The target is barrier-to-autointegration factor 1 from Rhabditida.

Target sequence: MSTSVKHREFIGEPMGDKEVTAIAGIGETYGKKLAEKGYDKAYVLLGQFLLLKKDQEIFIDWLKEEVGVSAQHGKNAAACLHEWTEQYM

Starting minibinder sequence: SEENRLKERNYRQLKRSFEDEIRERERKLRRLKEAGASEAAIREAEEQLEELKAGLKELKIFMRQKRREWRAQSGEGGEEEEEEQ

In silico complex, binder last:
């Protein structure tokens, strides 16, 4: 199992008001599309993850349906948010 | 426990962020209506606001459950009132 620097940086501290692009797997292109739909801050996307009961497969499918996020990038984002909640919630 | 206090602090900060954003989105929705934005734009903003409120509600539910788990594990009661309405 490997994690990116971005993943480790995100879970290393409370997210505060970080942009949605701080989440591993969410780059500039996907982040812009999410922001257009109202998910501009990381905590807003966390809210959606919680609404989906932290179900990673459902969240990955939601990202694909809403903004076309690839399965691998969606997996990275779901894992990142999951681990963050384990650390700080 | 120190870990539980830190998680409660993080929850309070997160809740405040959601509440502030909801107020901001309510102002944005008002401005869209005053500016005569299309019905589609207004509906989109309303839906985004409703999703944000649902996220906050779920955050509160999640943290209520976490507090119950903390009490069951340690036998410790909370020191503060747990009512936040």
């Amino acid at each position: 199992m490997s994690t990116s620097v971005k993943h480790r940086e995100f879970i290393g501290e409370p997210m505060g008001d970080k942009e949605v692009t701080a989440i591993a797997g969410i780059g500039e292109t996907y982040g812009k599309k999410l922001a257009e739909k109202g998910y501009d801050k990381a905590y807003v996307l966390l809210g959606q993850f919680l609404l989906l009961k932290k179900d990673q497969e459902i969240f990955i499918d939601w990202l694909k349906e809403e903004v076309g996020v690839s399965a691998q990038h969606g997996k990275n984002a779901a894992a990142c948010l999951h681990e963050w909640t384990e650390q700080y919630m | 426990s120190e870990e539980n206090r830190l998680k409660e602090r993080n929850y309070r900060q997160l809740k405040r962020s959601f509440e502030d954003e909801i107020r901001e989105r309510e102002r944005k929705l008002r401005r869209l209506k005053e500016a005569g934005a299309s019905e589609a734009a207004i509906r989109e903003a309303e839906e985004q606001l409703e999703e944000l409120k649902a996220g906050l509600k779920e955050l509160k539910i999640f943290m209520r459950q976490k507090r119950r788990e903390w009490r069951a594990q340690s036998g410790e009661g909370g020191e503060e009132e747990e009512e936040e309405q």

All structures and effects on binding are computed predictions, and none has been tested by experiment.

In trial 1, the F18L and E58D variant is predicted to be far less able to bind the target than the starting design, which remains the current lead. Binder F18, on helix 1, originally rests against target Y43, while binder E58, on helix 2, lies against target L50, L51 and K53 and forms a salt bridge with that lysine. The variant cannot be placed reliably on the target, so its contacts are unknown and neither edit can be singled out.

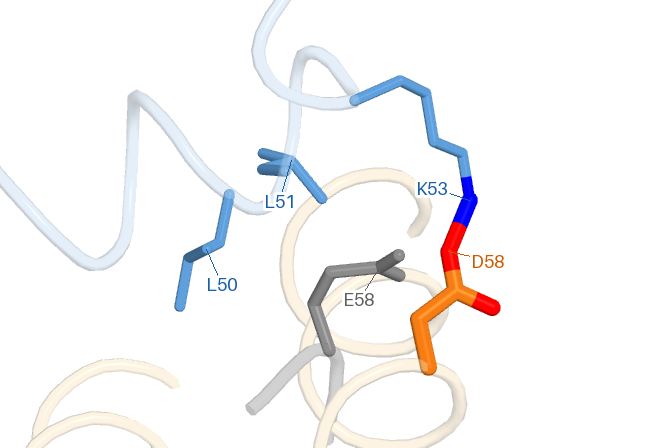
E58D is shown with target L50, L51 and K53, with the old side chain in gray, the new one in orange and target residues in blue. Throughout, dashed lines are the polar contacts of just the one model drawn; the description keeps to bonds found in a majority of the models.

In trial 2, what E2A does to predicted binding is strengthen it, and the variant becomes the current lead. Neither side chain makes a lasting target contact from this position at the start of helix 1, so the contacts do not explain the gain.

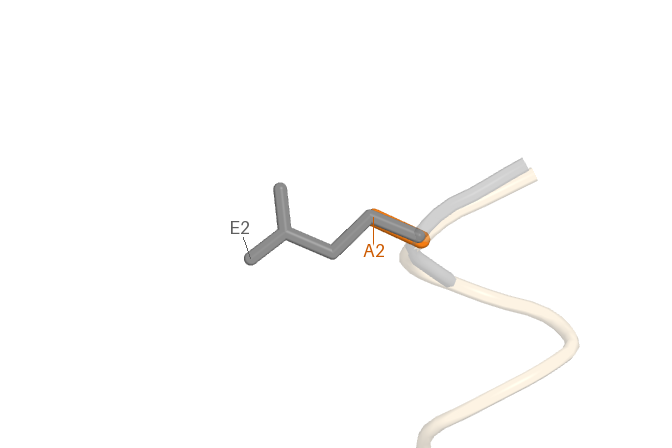
E2A is shown, with no target residue near enough to draw.

With E44D and E58T in trial 3, predicted binding goes down sharply. Binder position 44 gives up a glancing contact with target E36, and binder T58 keeps target L50 and L51 but loses K53. Aspartate and threonine both favor helices less than glutamate does, so a less stable helix 2 may contribute, although the two effects are not separated.

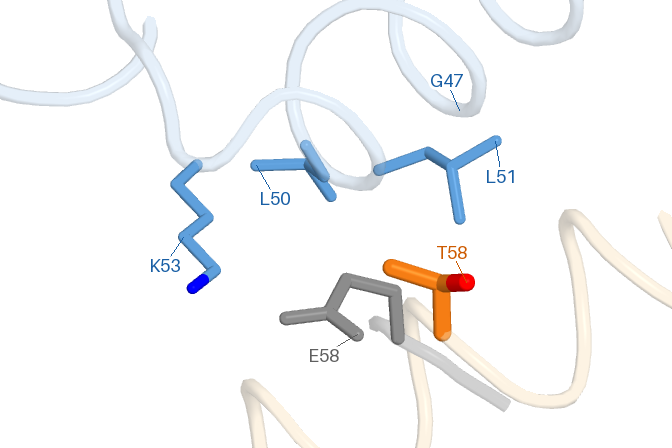
E58T is shown with target G47, L50, L51 and K53.

For L14F and F18I in trial 4, the modeled outcome relative to the current lead is a large loss. Binder L14 sits among the hydrophobic target residues M15, L46 and W84, whereas phenylalanine meets target Y43, L46 and L50. Binder I18 still touches target Y43, but the binder shifts, and its K7, Q48 and L52 each lose a contact. The altered shapes probably keep helix 1 from seating as before, even though both residues remain hydrophobic.

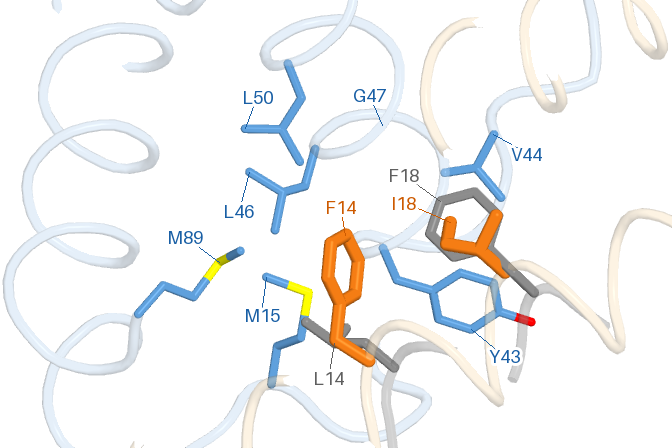
L14F and F18I are shown with target M15, Y43, V44, L46 and L50.

In trial 5, the N10D variant's computed affinity falls far below that of the current lead. Binder N10, on helix 1, lies against target P14, and with aspartate there no dependable bound arrangement emerges. The two side chains are nearly the same size, which suggests that a negative charge is poorly tolerated beside this nonpolar proline.

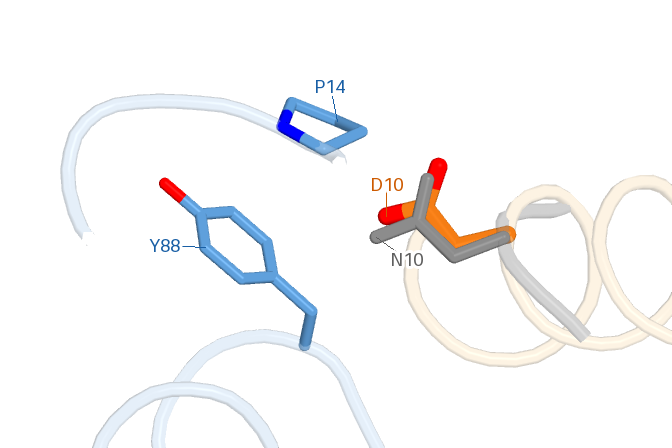
N10D is shown with target P14 and Y88, with the variant laid onto the earlier design's pose.

In trial 6, E58R and F62R are expected to leave the binder much less able to bind. In the current lead, these helix 2 positions together cover target L50, L51, K53, K54 and M89. The variant docks differently: binder R58 meets target G16, D17 and Y43, and binder R62 forms a salt bridge with target D40. Two arginines plausibly suit the original patch poorly, since it combines hydrophobic residues with lysines.

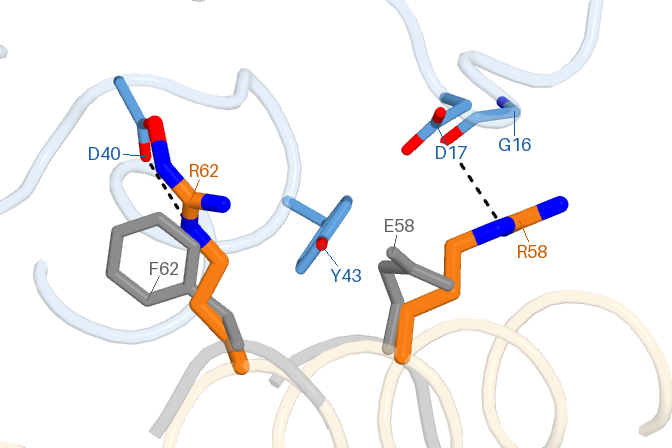
E58R and F62R are shown with target G16, D17, D40 and Y43, with the old binder laid onto the new pose.

In trial 7, the predicted effect of S17L and E21D is to strengthen binding, and both edits join E2A in the current lead. Binder S17 touches only target Y43, whereas leucine also reaches the target loop at G16 and D17. One helical turn along, binder D21 gains packing and a hydrogen bond with target Y43, though it remains near the like charge of target D40. Elsewhere, binder E51 gains contact with target Y39, while binder R25 and A54 lose some packing. A closer fit around target Y43 may account for the gain.

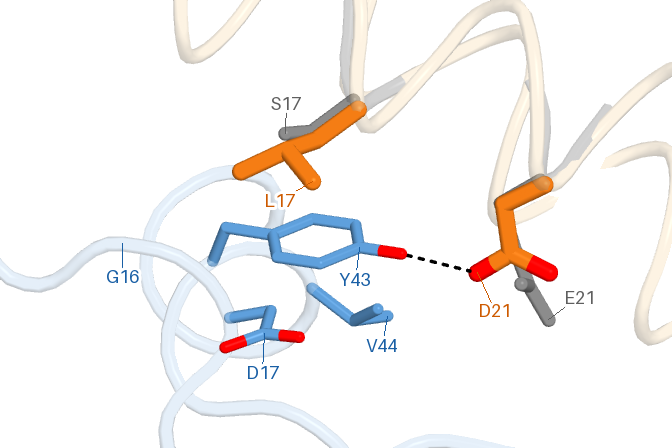
S17L and E21D are shown with target G16, D17, Y43 and V44.

With L17A and Q48W in trial 8, modeled binding drops steeply. Binder A17 keeps target Y43 but no longer reaches G16 and D17. On helix 2, binder W48 lies along target E36, K37 and G38, without the hydrogen bond that glutamine donates to the E36 backbone. Either loss could be responsible, and the added aromatic surface apparently does not compensate.

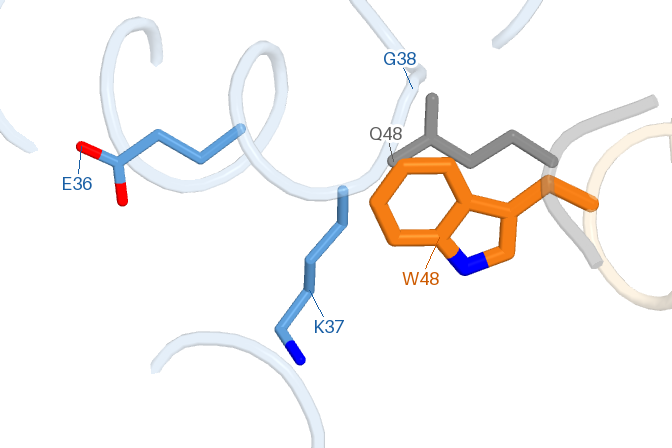
Q48W is shown with target E36, K37 and G38.

For R25S and E58S in trial 9, the predicted outcome is a wash, and the current lead is retained. Binder position 25 loses its salt bridge to target D40 and its hydrogen bond to the target G38 backbone. Binder S58 still touches target L50 and L51 but has no salt bridge to K53. Both charge pairs therefore appear dispensable, although new contacts, such as binder F18 against target V44, may offset their removal.

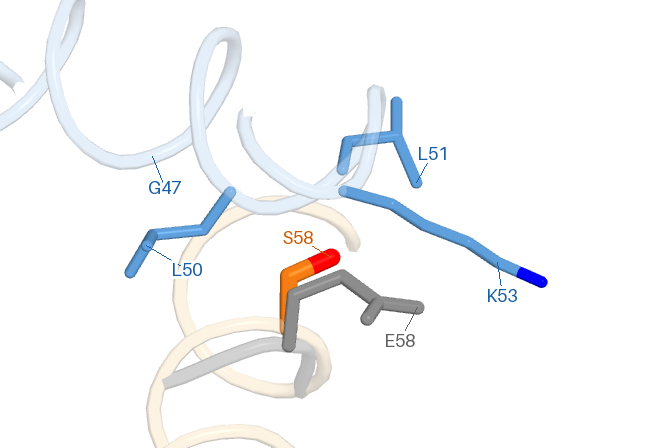
E58S is shown with target G47, L50, L51 and K53.

In trial 10, the computed affinity of the L17P and L59F variant declines greatly relative to the current lead. Before the edits, binder L17 covers target G16, D17 and Y43, and binder L59 touches target L50. Afterward, the binder's placement is too uncertain to assign contacts. Proline lacks a backbone amide hydrogen and may distort helix 1, but the bulkier residue at 59 could also contribute.

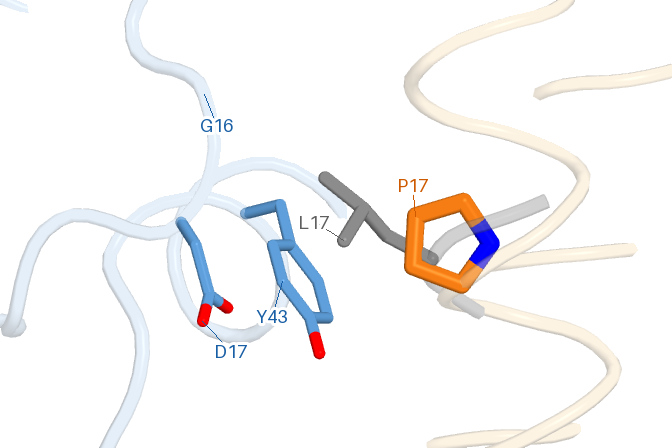
L17P is shown with target G16, D17 and Y43.

In trial 11, E51I and L52A are predicted to leave the binder better able to bind, and both are carried into the current lead. Binder I51, on helix 2, stays against target Y39 without glutamate's hydrogen bond. Binder A52 loses touch with target V44, which binder F18 now contacts. A nonpolar neighbor may suit the tyrosine ring, and the smaller alanine may let F18 settle, but neither edit is tested alone.

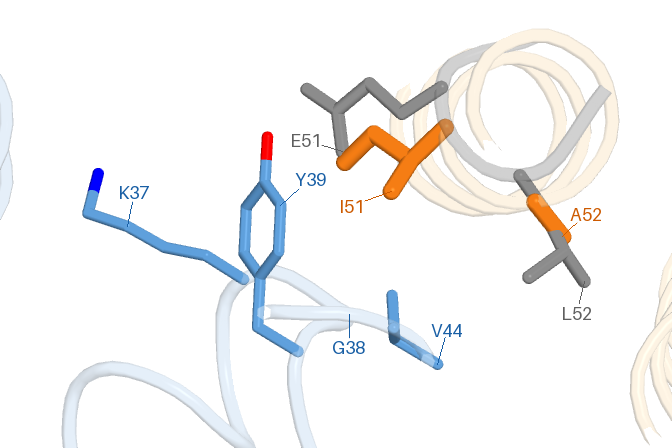
E51I and L52A are shown with target K37, G38, Y39 and V44.

In trial 12, what E58I does to modeled binding is leave it about as it is, and the edit is not kept. Isoleucine retains target L50 and L51, adds G47 and gives up the salt bridge to K53. As in trial 9, that charge pair appears to be optional.

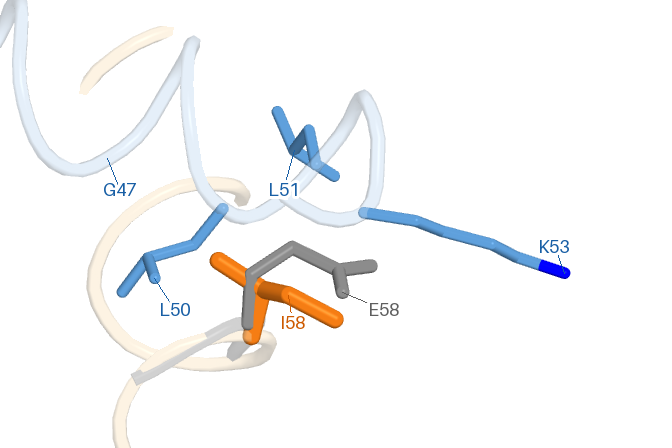
E58I is shown with target G47, L50, L51 and K53.

With S74A and E82D in trial 13, predicted binding stays essentially level, so the current lead stands. These binder positions lie late in helix 2 and in helix 3. Neither engages the target consistently before or after the edits, which fits the neutral result.

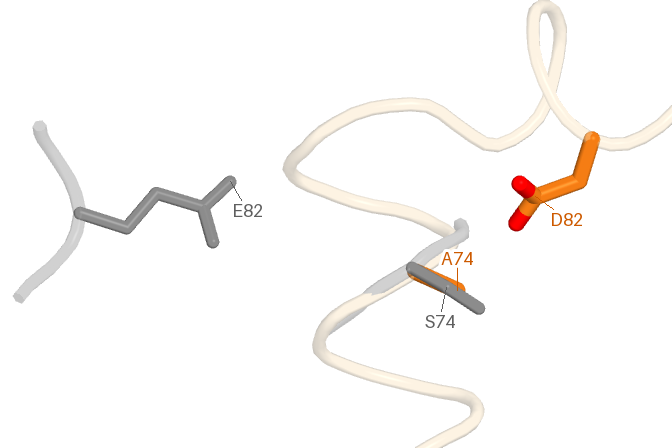
S74A and E82D are shown, with no target residue near enough to draw.

For F18K in trial 14, the computed outcome against the current lead is a large loss. Binder F18 lies against target Y43 and V44, and the lysine variant yields no trustworthy model of the complex. This single edit points to the importance of position 18, probably because lysine removes aromatic packing and brings a charge onto a hydrophobic surface.

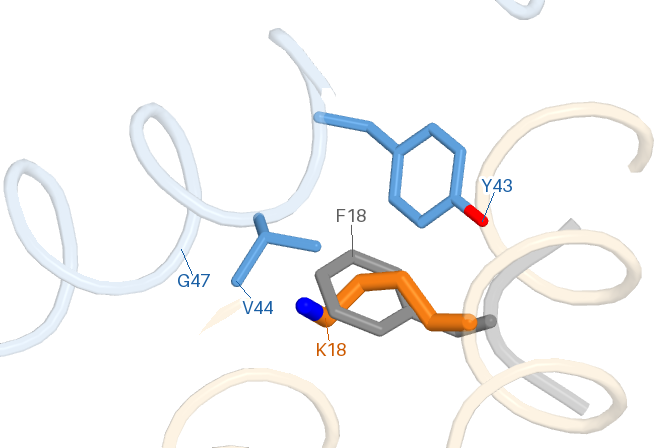
F18K is shown with target Y43, V44 and G47.

In trial 15, the R25F and I51V variant's predicted affinity declines relative to the current lead. Binder F25 loses arginine's bonds to target G38 and D40 and finds no stable replacement, while binder V51 still touches target Y39. Binder L17 also loses target G16, and binder Q48 loses its hydrogen bond to target E36. Because trial 9 tolerates removal of the arginine, the likelier causes are the phenylalanine itself, the smaller valine or these secondary losses.

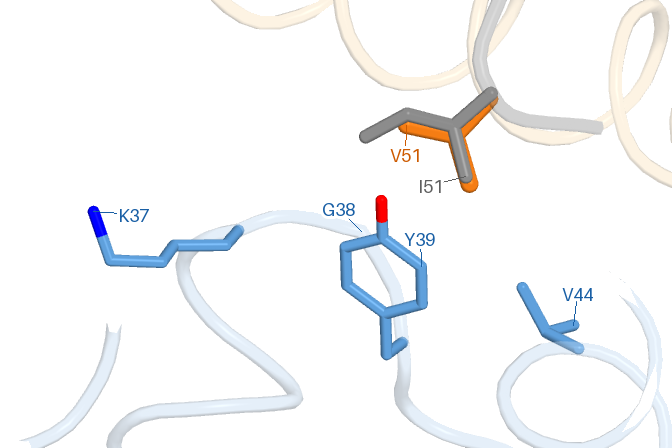
I51V is shown with target K37, G38, Y39 and V44.

In trial 16, F18V and F62N are expected to leave the binder far less able to bind. Binder V18 keeps target Y43 but loses V44, and binder N62 keeps target M89 but loses L50 and K54. Each of the two helices thus gives up an aromatic ring. The reduced hydrophobic coverage probably outweighs the new contacts of binder L14 with target Y43 and binder K66 with target M89.

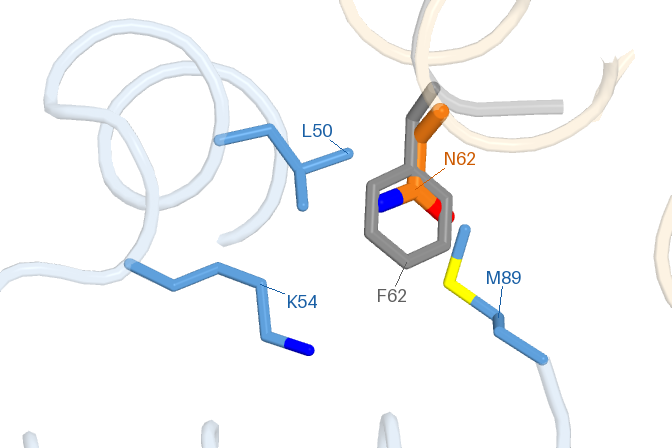
F62N is shown with target L50, K54 and M89.

In trial 17, the predicted effect of D21E and E58A is to leave binding about the same, and neither edit is kept. Binder E21 loses its packing and hydrogen bond with target Y43, while binder A58 retains target L50 and L51 without the salt bridge. The apparent tolerance for restoring E21 suggests that S17L supplies more of the gain in trial 7, though the paired edits leave this uncertain.

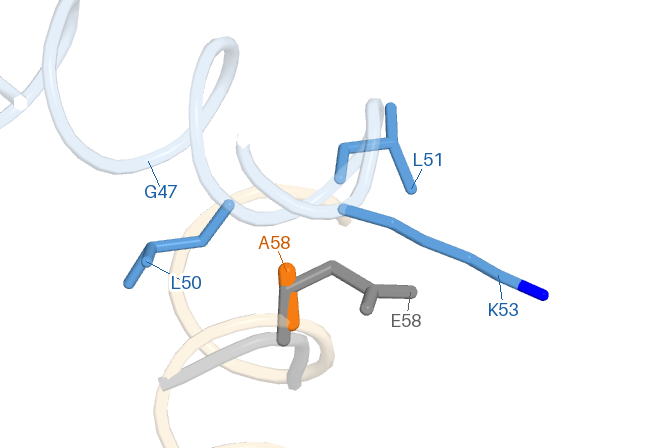
E58A is shown with target G47, L50, L51 and K53.

The best design overall comes from trial 11 and carries E2A, S17L, E21D, E51I and L52A. It is predicted to bind far better than the starting design, and its interface is modeled with confidence.

Final sequence: SAENRLKERNYRQLKRLFEDDIRERERKLRRLKEAGASEAAIREAEEQLEIAKAGLKELKIFMRQKRREWRAQSGEGGEEEEEEQ

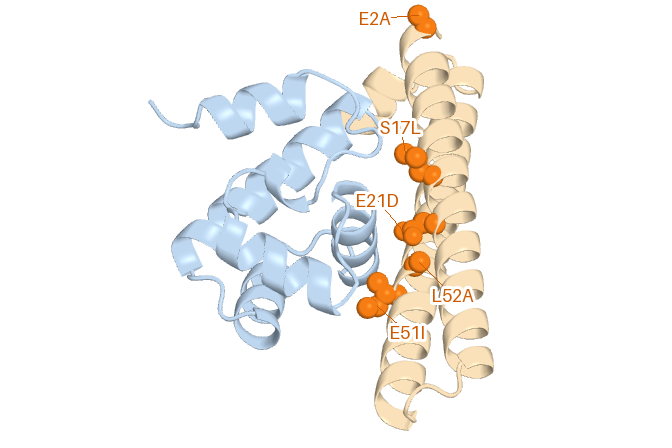
The final complex is shown with the target in pale blue, the binder in pale orange and the side chains that differ from the start as orange spheres.

The predictions favor a binder that presents a closely fitted hydrophobic face on two helices. On helix 1, this means leucine at 14 against target M15 and W84, leucine at 17 spanning target G16, D17 and Y43, and phenylalanine at 18 against target Y43 and V44, with neutral asparagine at 10 beside target P14. On helix 2, it means glutamine at 48 bonding to the target E36 backbone, isoleucine at 51 against target Y39 with alanine at 52, and phenylalanine at 62 over target L50, K54 and M89. Of these preferences, only those at 10 and 18 are isolated by single edits. Alanine at binder position 2 is also favored, for no reason evident in the contacts.

The salt bridges from binder positions 25 and 58 appear less important, and position 58 accepts isoleucine or, in paired edits, serine or alanine. The predictions disfavor a negative charge at binder position 10 and a positive one at 18. On the weaker evidence of paired edits, they also disfavor smaller replacements for binder F18 and F62, aromatic residues at 14, 25 or 48, arginines at 58 and 62, and helix-weakening choices such as proline at 17 or aspartate or threonine at 58.